# Fitting a nanobody to a PaaI family thioesterase

How can a binder grip a surface that mixes charge with grease? The site on this Roseobacteraceae PaaI family thioesterase is largely β-strand, with acidic side chains beside leucines. Covering the leucines shields them from water, but burying a carboxylate is costly unless it finds a polar partner.

Target: MTPFEFAQTVFDAQPFTRDLGAELLEASADGVVVALDLAPRHLQQHGIVHGGVLSAMADIALAFAGGLAMGSDAVTSEFKINYIRPVTGAGLLVRAEALGVTKRQAVVQARVFAGEALCCVAQGTIIRV

Starting nanobody: QVQLQESGGGLVQAGGSLKLSCTASGLSFSNYAMGWFRQIARKKREFVASIIKKGGSTNYLDSVKGRFIISRDDAKNTLYLQMNSLKPEDTAVYYCAAGSGSRPIPDSSSVLYWGQGTQVTVSS

The two are predicted to dock like this:
Amino acid sequence: MTPFEFAQTVFDAQPFTRDLGAELLEASADGVVVALDLAPRHLQQHGIVHGGVLSAMADIALAFAGGLAMGSDAVTSEFKINYIRPVTGAGLLVRAEALGVTKRQAVVQARVFAGEALCCVAQGTIIRV
Amino acid sequence: QVQLQESGGGLVQAGGSLKLSCTASGLSFSNYAMGWFRQIARKKREFVASIIKKGGSTNYLDSVKGRFIISRDDAKNTLYLQMNSLKPEDTAVYYCAAGSGSRPIPDSSSVLYWGQGTQVTVSS
Repeated sequence: MTPFEFAQTVFDAQPFTRDLGAELLEASADGVVVALDLAPRHLQQHGIVHGGVLSAMADIALAFAGGLAMGSDAVTSEFKINYIRPVTGAGLLVRAEALGVTKRQAVVQARVFAGEALCCVAQGTIIRV
Repeated sequence: QVQLQESGGGLVQAGGSLKLSCTASGLSFSNYAMGWFRQIARKKREFVASIIKKGGSTNYLDSVKGRFIISRDDAKNTLYLQMNSLKPEDTAVYYCAAGSGSRPIPDSSSVLYWGQGTQVTVSS
């Protein structure tokens, strides 16, 4: 089973991630790429993407990138996100990669894009379970 | 680094045919939806055709239906566009595009990666 096939199995088993509509595009020890096709249910009252959707996408990407980098089942301990600009349009892409890995934890960074525009940056700690 | 490289463009007389290719690197090609867009001068890039990931459906701009055929070879990381019965109005720069794998690329705002473009010129 390749790293991608394993990650895809875990990804598809998450009811929240399925309901959100997120899709795993790349997964290895070197990082992950997660995408979301935007739908009306992702929007806040002014028609831009809800910050909760952006943070959920970042968290999913951080956790998978950290778990793959450690080679272990893992959970998010904490992360910080900066919302750089509002998001409109048809889709999101999140890239995440581990910045530092130990036996018990990974420090991971995620970047959220709409088209070419960088919309969020997040960093967090992913811990082994 | 993701790279999409088009080839097969050129000059052709009206009624003729061309086959465009797009070779992809730096991405897991089989996981993406792929498509072709075209651009005339300073106009917006116009959707031409898309194909979702393996086993997937195709979608076409109405004016090219029946004349253009999109296909993919995941083993070669290559996308194709067979363009038949070409008309002068098909003259454009054609761009390879990649998007989320589960549905056709609906418009340019859904494109995750773009190619460099290849010129197709159809003379009358």

Numbering runs sequentially along each chain, without antibody conventions. All structures and binding outcomes here come from computation, not measurement. Each candidate mutates the incumbent, the best nanobody so far, and is compared with it.

## Y32H

Is complex formation favoured or disfavoured by Y32H?

Prediction: Strongly disfavoured. In CDR1, Y32 rests against target L25 and hydrogen-bonds to E26. With histidine, no reliable pose emerges; the smaller ring may be unable to do both jobs.

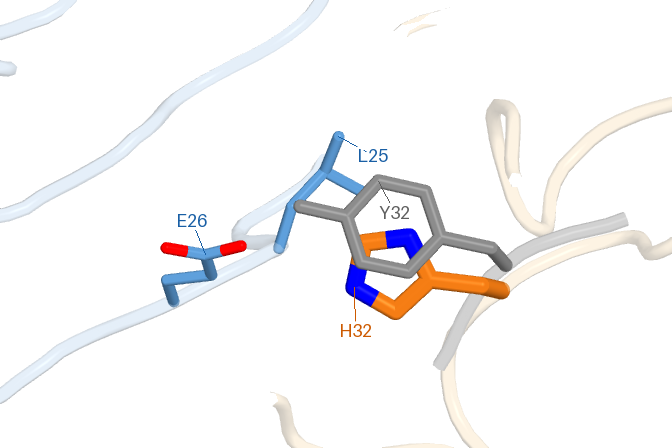
Y32H near L25 and E26, with the old side chain gray, the new one orange and target residues blue. Here and below, any dashes link polar atoms that lie close in one sampled model; a bond that most other predictions lack is treated as absent in the text.

## S28N

Does S28N favour binding or disfavour it?

Prediction: Disfavours it. S28 in CDR1 hydrogen-bonds to target E26 through both backbone and side chain. Asparagine keeps only the backbone bond, suggesting that the short hydroxyl fits better.

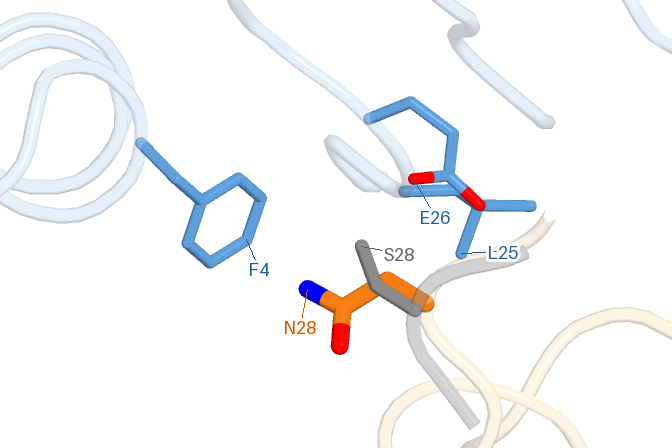
S28N beside target F4, L25 and E26.

## N31S and S109Y

Do N31S and S109Y together hurt or help binding?

Prediction: They hurt badly. N31 in CDR1 lies against target F4 and hydrogen-bonds to the L25 backbone, while S109 in CDR3 grazes A90. The candidate has no dependable pose, and either mutation could be responsible.

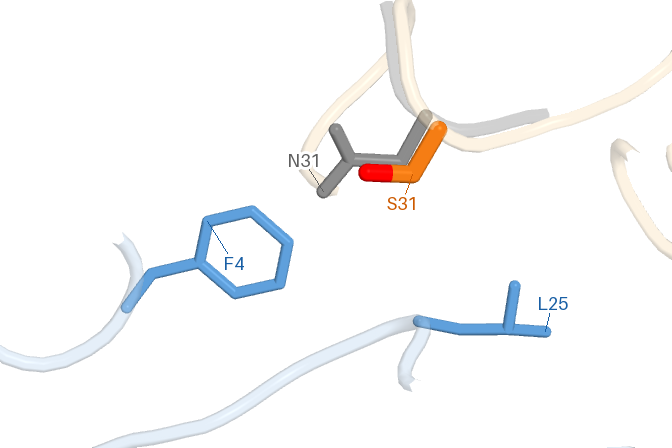
N31S beside target F4 and L25.

## Y113N

Is the complex favoured or disfavoured by Y113N?

Prediction: Disfavoured. Y113 in CDR3 covers target L93 and hydrogen-bonds to R95. Asparagine only brushes R95, apparently lacking the ring's reach and nonpolar surface.

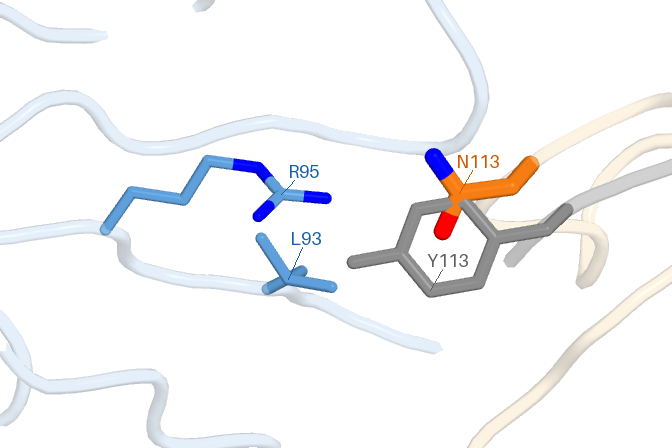
Y113N beside target L93 and R95.

## S100G

Does S100G favour binding or disfavour it?

Prediction: Neither, it seems. This CDR3 serine hydrogen-bonds to target D37, whereas glycine just skims E23 and L25. The bond may be worth little. The incumbent stays.

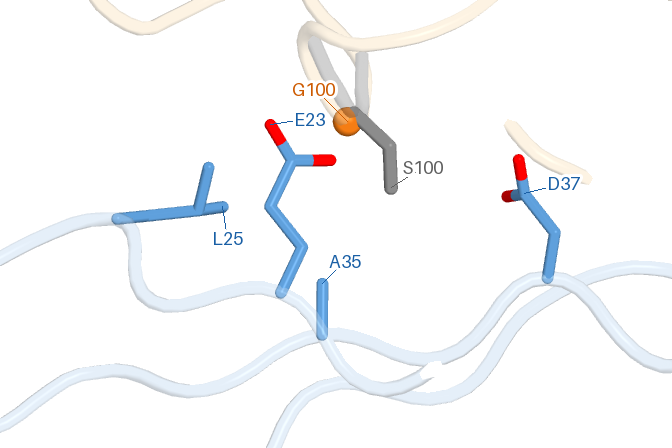
S100G near target E23, L25, A35 and D37.

## R103D

Does R103D hurt or help binding?

Prediction: It hurts greatly. R103 in CDR3 lies along target D37 and forms a salt bridge with it. Aspartate leaves no credible pose, probably because repulsion replaces attraction.

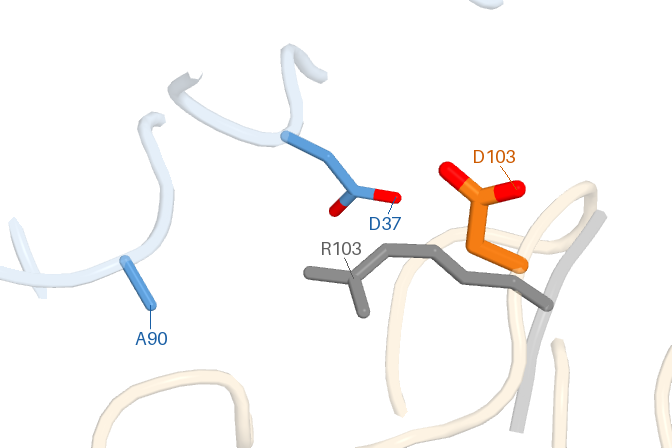
R103D near target D37 and A90.

## S100A

Is complex formation favoured or disfavoured by S100A?

Prediction: Favoured. Alanine gives up the hydrogen bond to target D37 and lightly touches E23, L25, A35 and D37. Since glycine brings no gain, the methyl may help by filling a small, partly nonpolar space or steadying the loop. This candidate becomes the incumbent.

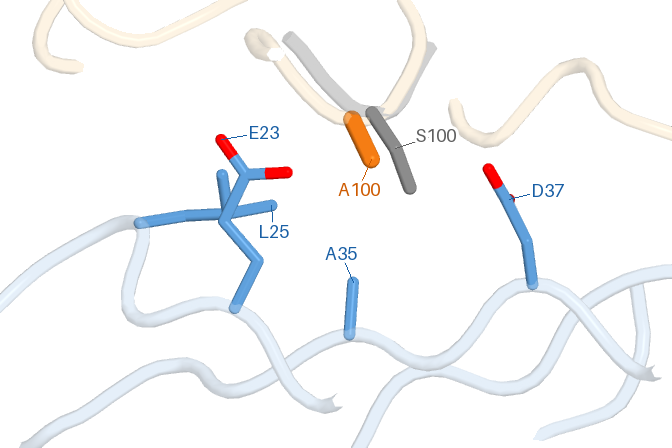
S100A near target E23, L25, A35 and D37.

## G101Y

Does G101Y favour binding or disfavour it?

Prediction: Strongly disfavours it. This CDR3 position keeps its backbone hydrogen bond to target E23, but K53 in CDR2 loses its salt bridge to that glutamate. The bulky ring may disturb the arrangement around E23.

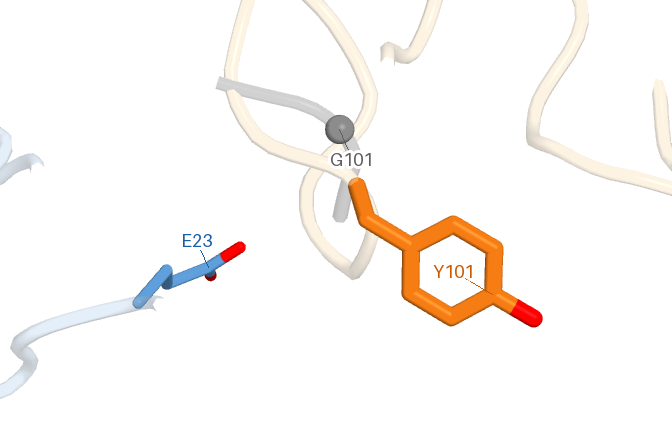
G101Y beside target E23.

## L112F

Does L112F hurt or help binding?

Prediction: It helps. L112 in CDR3 packs against target L93 alone, while phenylalanine also reaches A35, G91 and L92. Binder S109 gains a hydrogen bond to the A90 backbone too. The broad ring seems to suit this nonpolar patch, and L112F is carried forward.

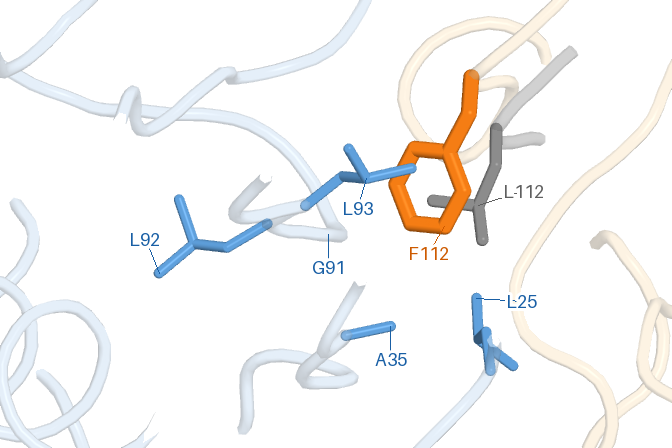
L112F among target L25, A35, G91, L92 and L93.

## S28D

Is the complex favoured or disfavoured by S28D?

Prediction: Disfavoured. Aspartate touches target E26 and keeps the backbone bond but, like asparagine, loses the side-chain bond. Setting two negative charges together probably adds a penalty.

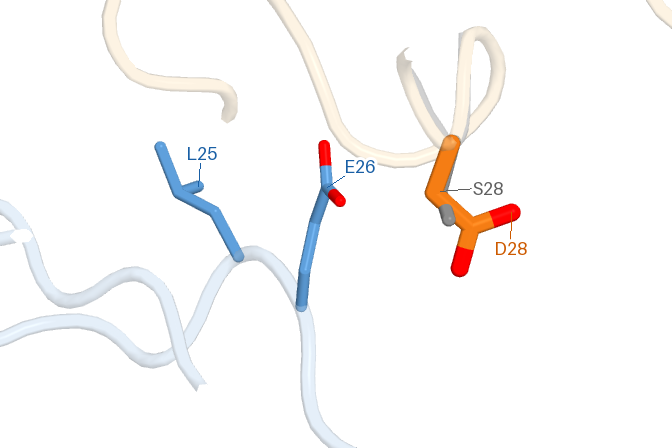
S28D beside target L25 and E26.

## S109D

Does S109D favour binding or disfavour it?

Prediction: Neither. Serine's hydrogen bond to the target A90 backbone gives way to glancing contact with A90 and G91, and binder N31 stops packing against L25. The contacts do not explain why these losses cost so little. The incumbent stays.

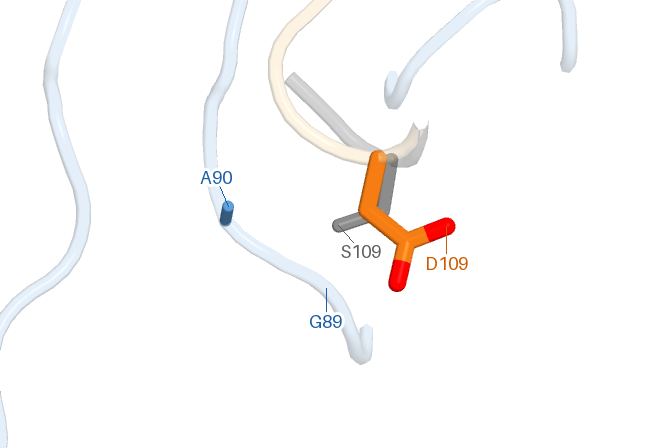
S109D near target G89 and A90.

## G55S and F112L

Do G55S and F112L together hurt or help binding?

Prediction: They hurt badly. Position 55 in CDR2 makes no lasting target contact with either residue. Leucine at 112 retreats to target L93 alone, and S109 loses its bond to A90. Undoing the earlier gain probably contributes, though G55S may also affect the loop.

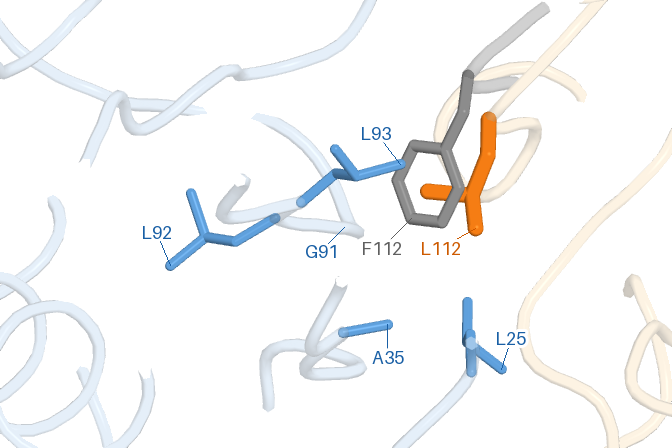
F112L among target L25, A35, G91, L92 and L93.

## A100R

Is complex formation favoured or disfavoured by A100R?

Prediction: Disfavoured. Where alanine makes only light contact, arginine forms a salt bridge with target E23 and presses against D37. However, binder S109 loses its bond to A90. The long side chain may displace CDR3, outweighing the new charge pair.

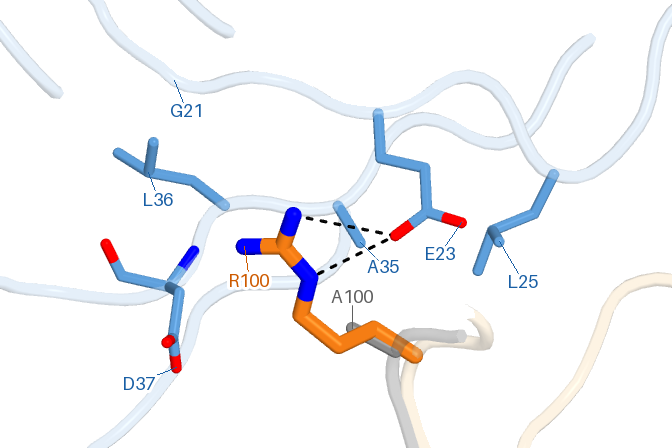
A100R near target E23, L25, A35 and D37.

## S28G and K53L

Do S28G and K53L together favour binding or disfavour it?

Prediction: They strongly disfavour it. Glycine loses both hydrogen bonds to target E26 and merely grazes L25. Leucine drops the E23 salt bridge and finds no stable contact, while binder S109 loses its bond to A90. Both glutamates lose partners, so the cost cannot be assigned to one mutation.

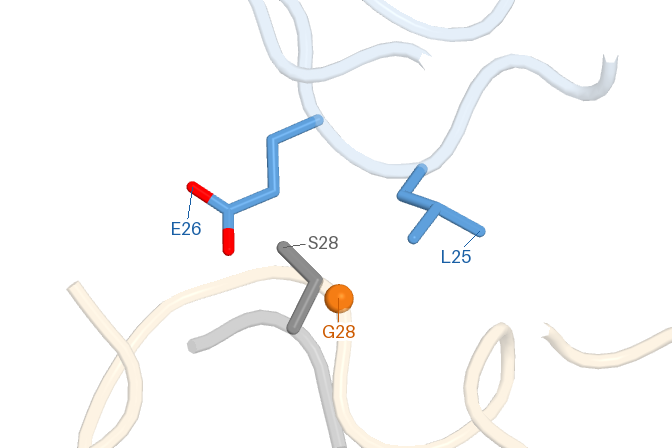
S28G beside target L25 and E26.

## S102G and S110A

Do S102G and S110A, both in CDR3, hurt or help binding?

Prediction: They help. Glycine gives up serine's side-chain bond to target E23 but keeps the backbone bond. At 110, a faint touch on target A90 becomes packing with alanine. A more adaptable turn or better nonpolar contact could explain the gain, but neither mutation is tested alone. Both join the incumbent.

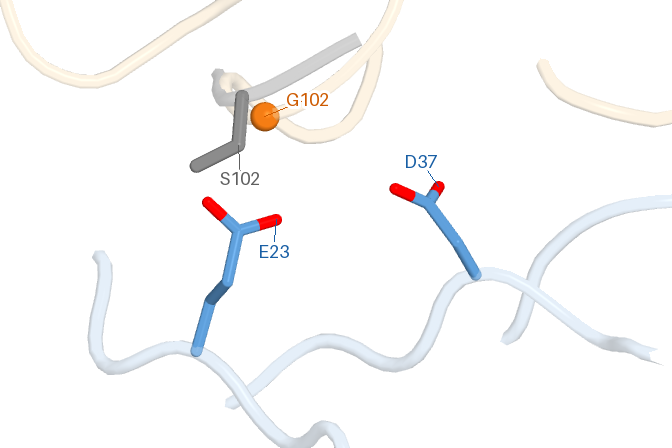
S102G near target E23 and D37.

## Y32F

Is the complex favoured or disfavoured by Y32F?

Prediction: Disfavoured. Phenylalanine still packs against target L25 but loses tyrosine's packing and hydrogen bond with E26. Together with the histidine result, this suggests that both the ring and its hydroxyl matter.

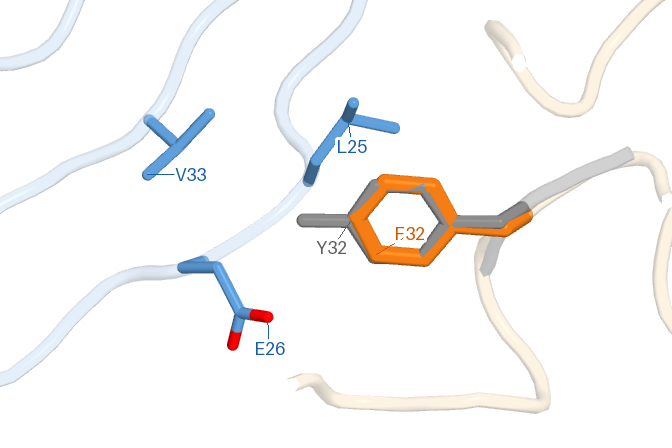
Y32F near target L25, E26 and V33.

## The resulting nanobody

The best design carries S100A, S102G, S110A and L112F, all in CDR3. It is predicted to bind far better than the starting nanobody, with a confidently modelled interface.

Final sequence: QVQLQESGGGLVQAGGSLKLSCTASGLSFSNYAMGWFRQIARKKREFVASIIKKGGSTNYLDSVKGRFIISRDDAKNTLYLQMNSLKPEDTAVYYCAAGAGGRPIPDSSAVFYWGQGTQVTVSS

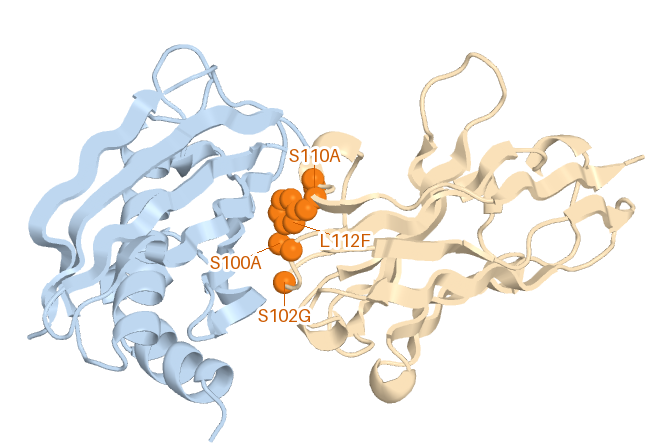
The final complex, with the target pale blue, the binder pale orange and side chains that differ from the start as orange spheres.

## What does this target want from a binder?

The predictions favour well-placed partners for the acids. Target E26 takes hydroxyls from binder S28 and Y32, E23 pairs with K53 and the G102 backbone, and D37 pairs with R103. Binder N31 adds contact with target F4 and the L25 backbone, though its contribution is not isolated.

On the nonpolar surface, the predictions favour aromatic rings. Binder Y32 covers target L25, F112 spans L25, A35 and G91 to L93, and Y113 covers L93 while bonding to R95. Small residues suit the intervening CDR3 stretch: alanine at 100, glycine at 101, and glycine at 102 paired with alanine at 110, which meets target A90.

The predictions argue against acidic side chains facing E26 or D37, bulk at 100 or 101, smaller side chains at 112 or 113, and loss of the hydroxyls serving E26. Fit appears to matter more than any single added bond: at position 100, an alanine with no hydrogen bond is favoured over an arginine with a salt bridge.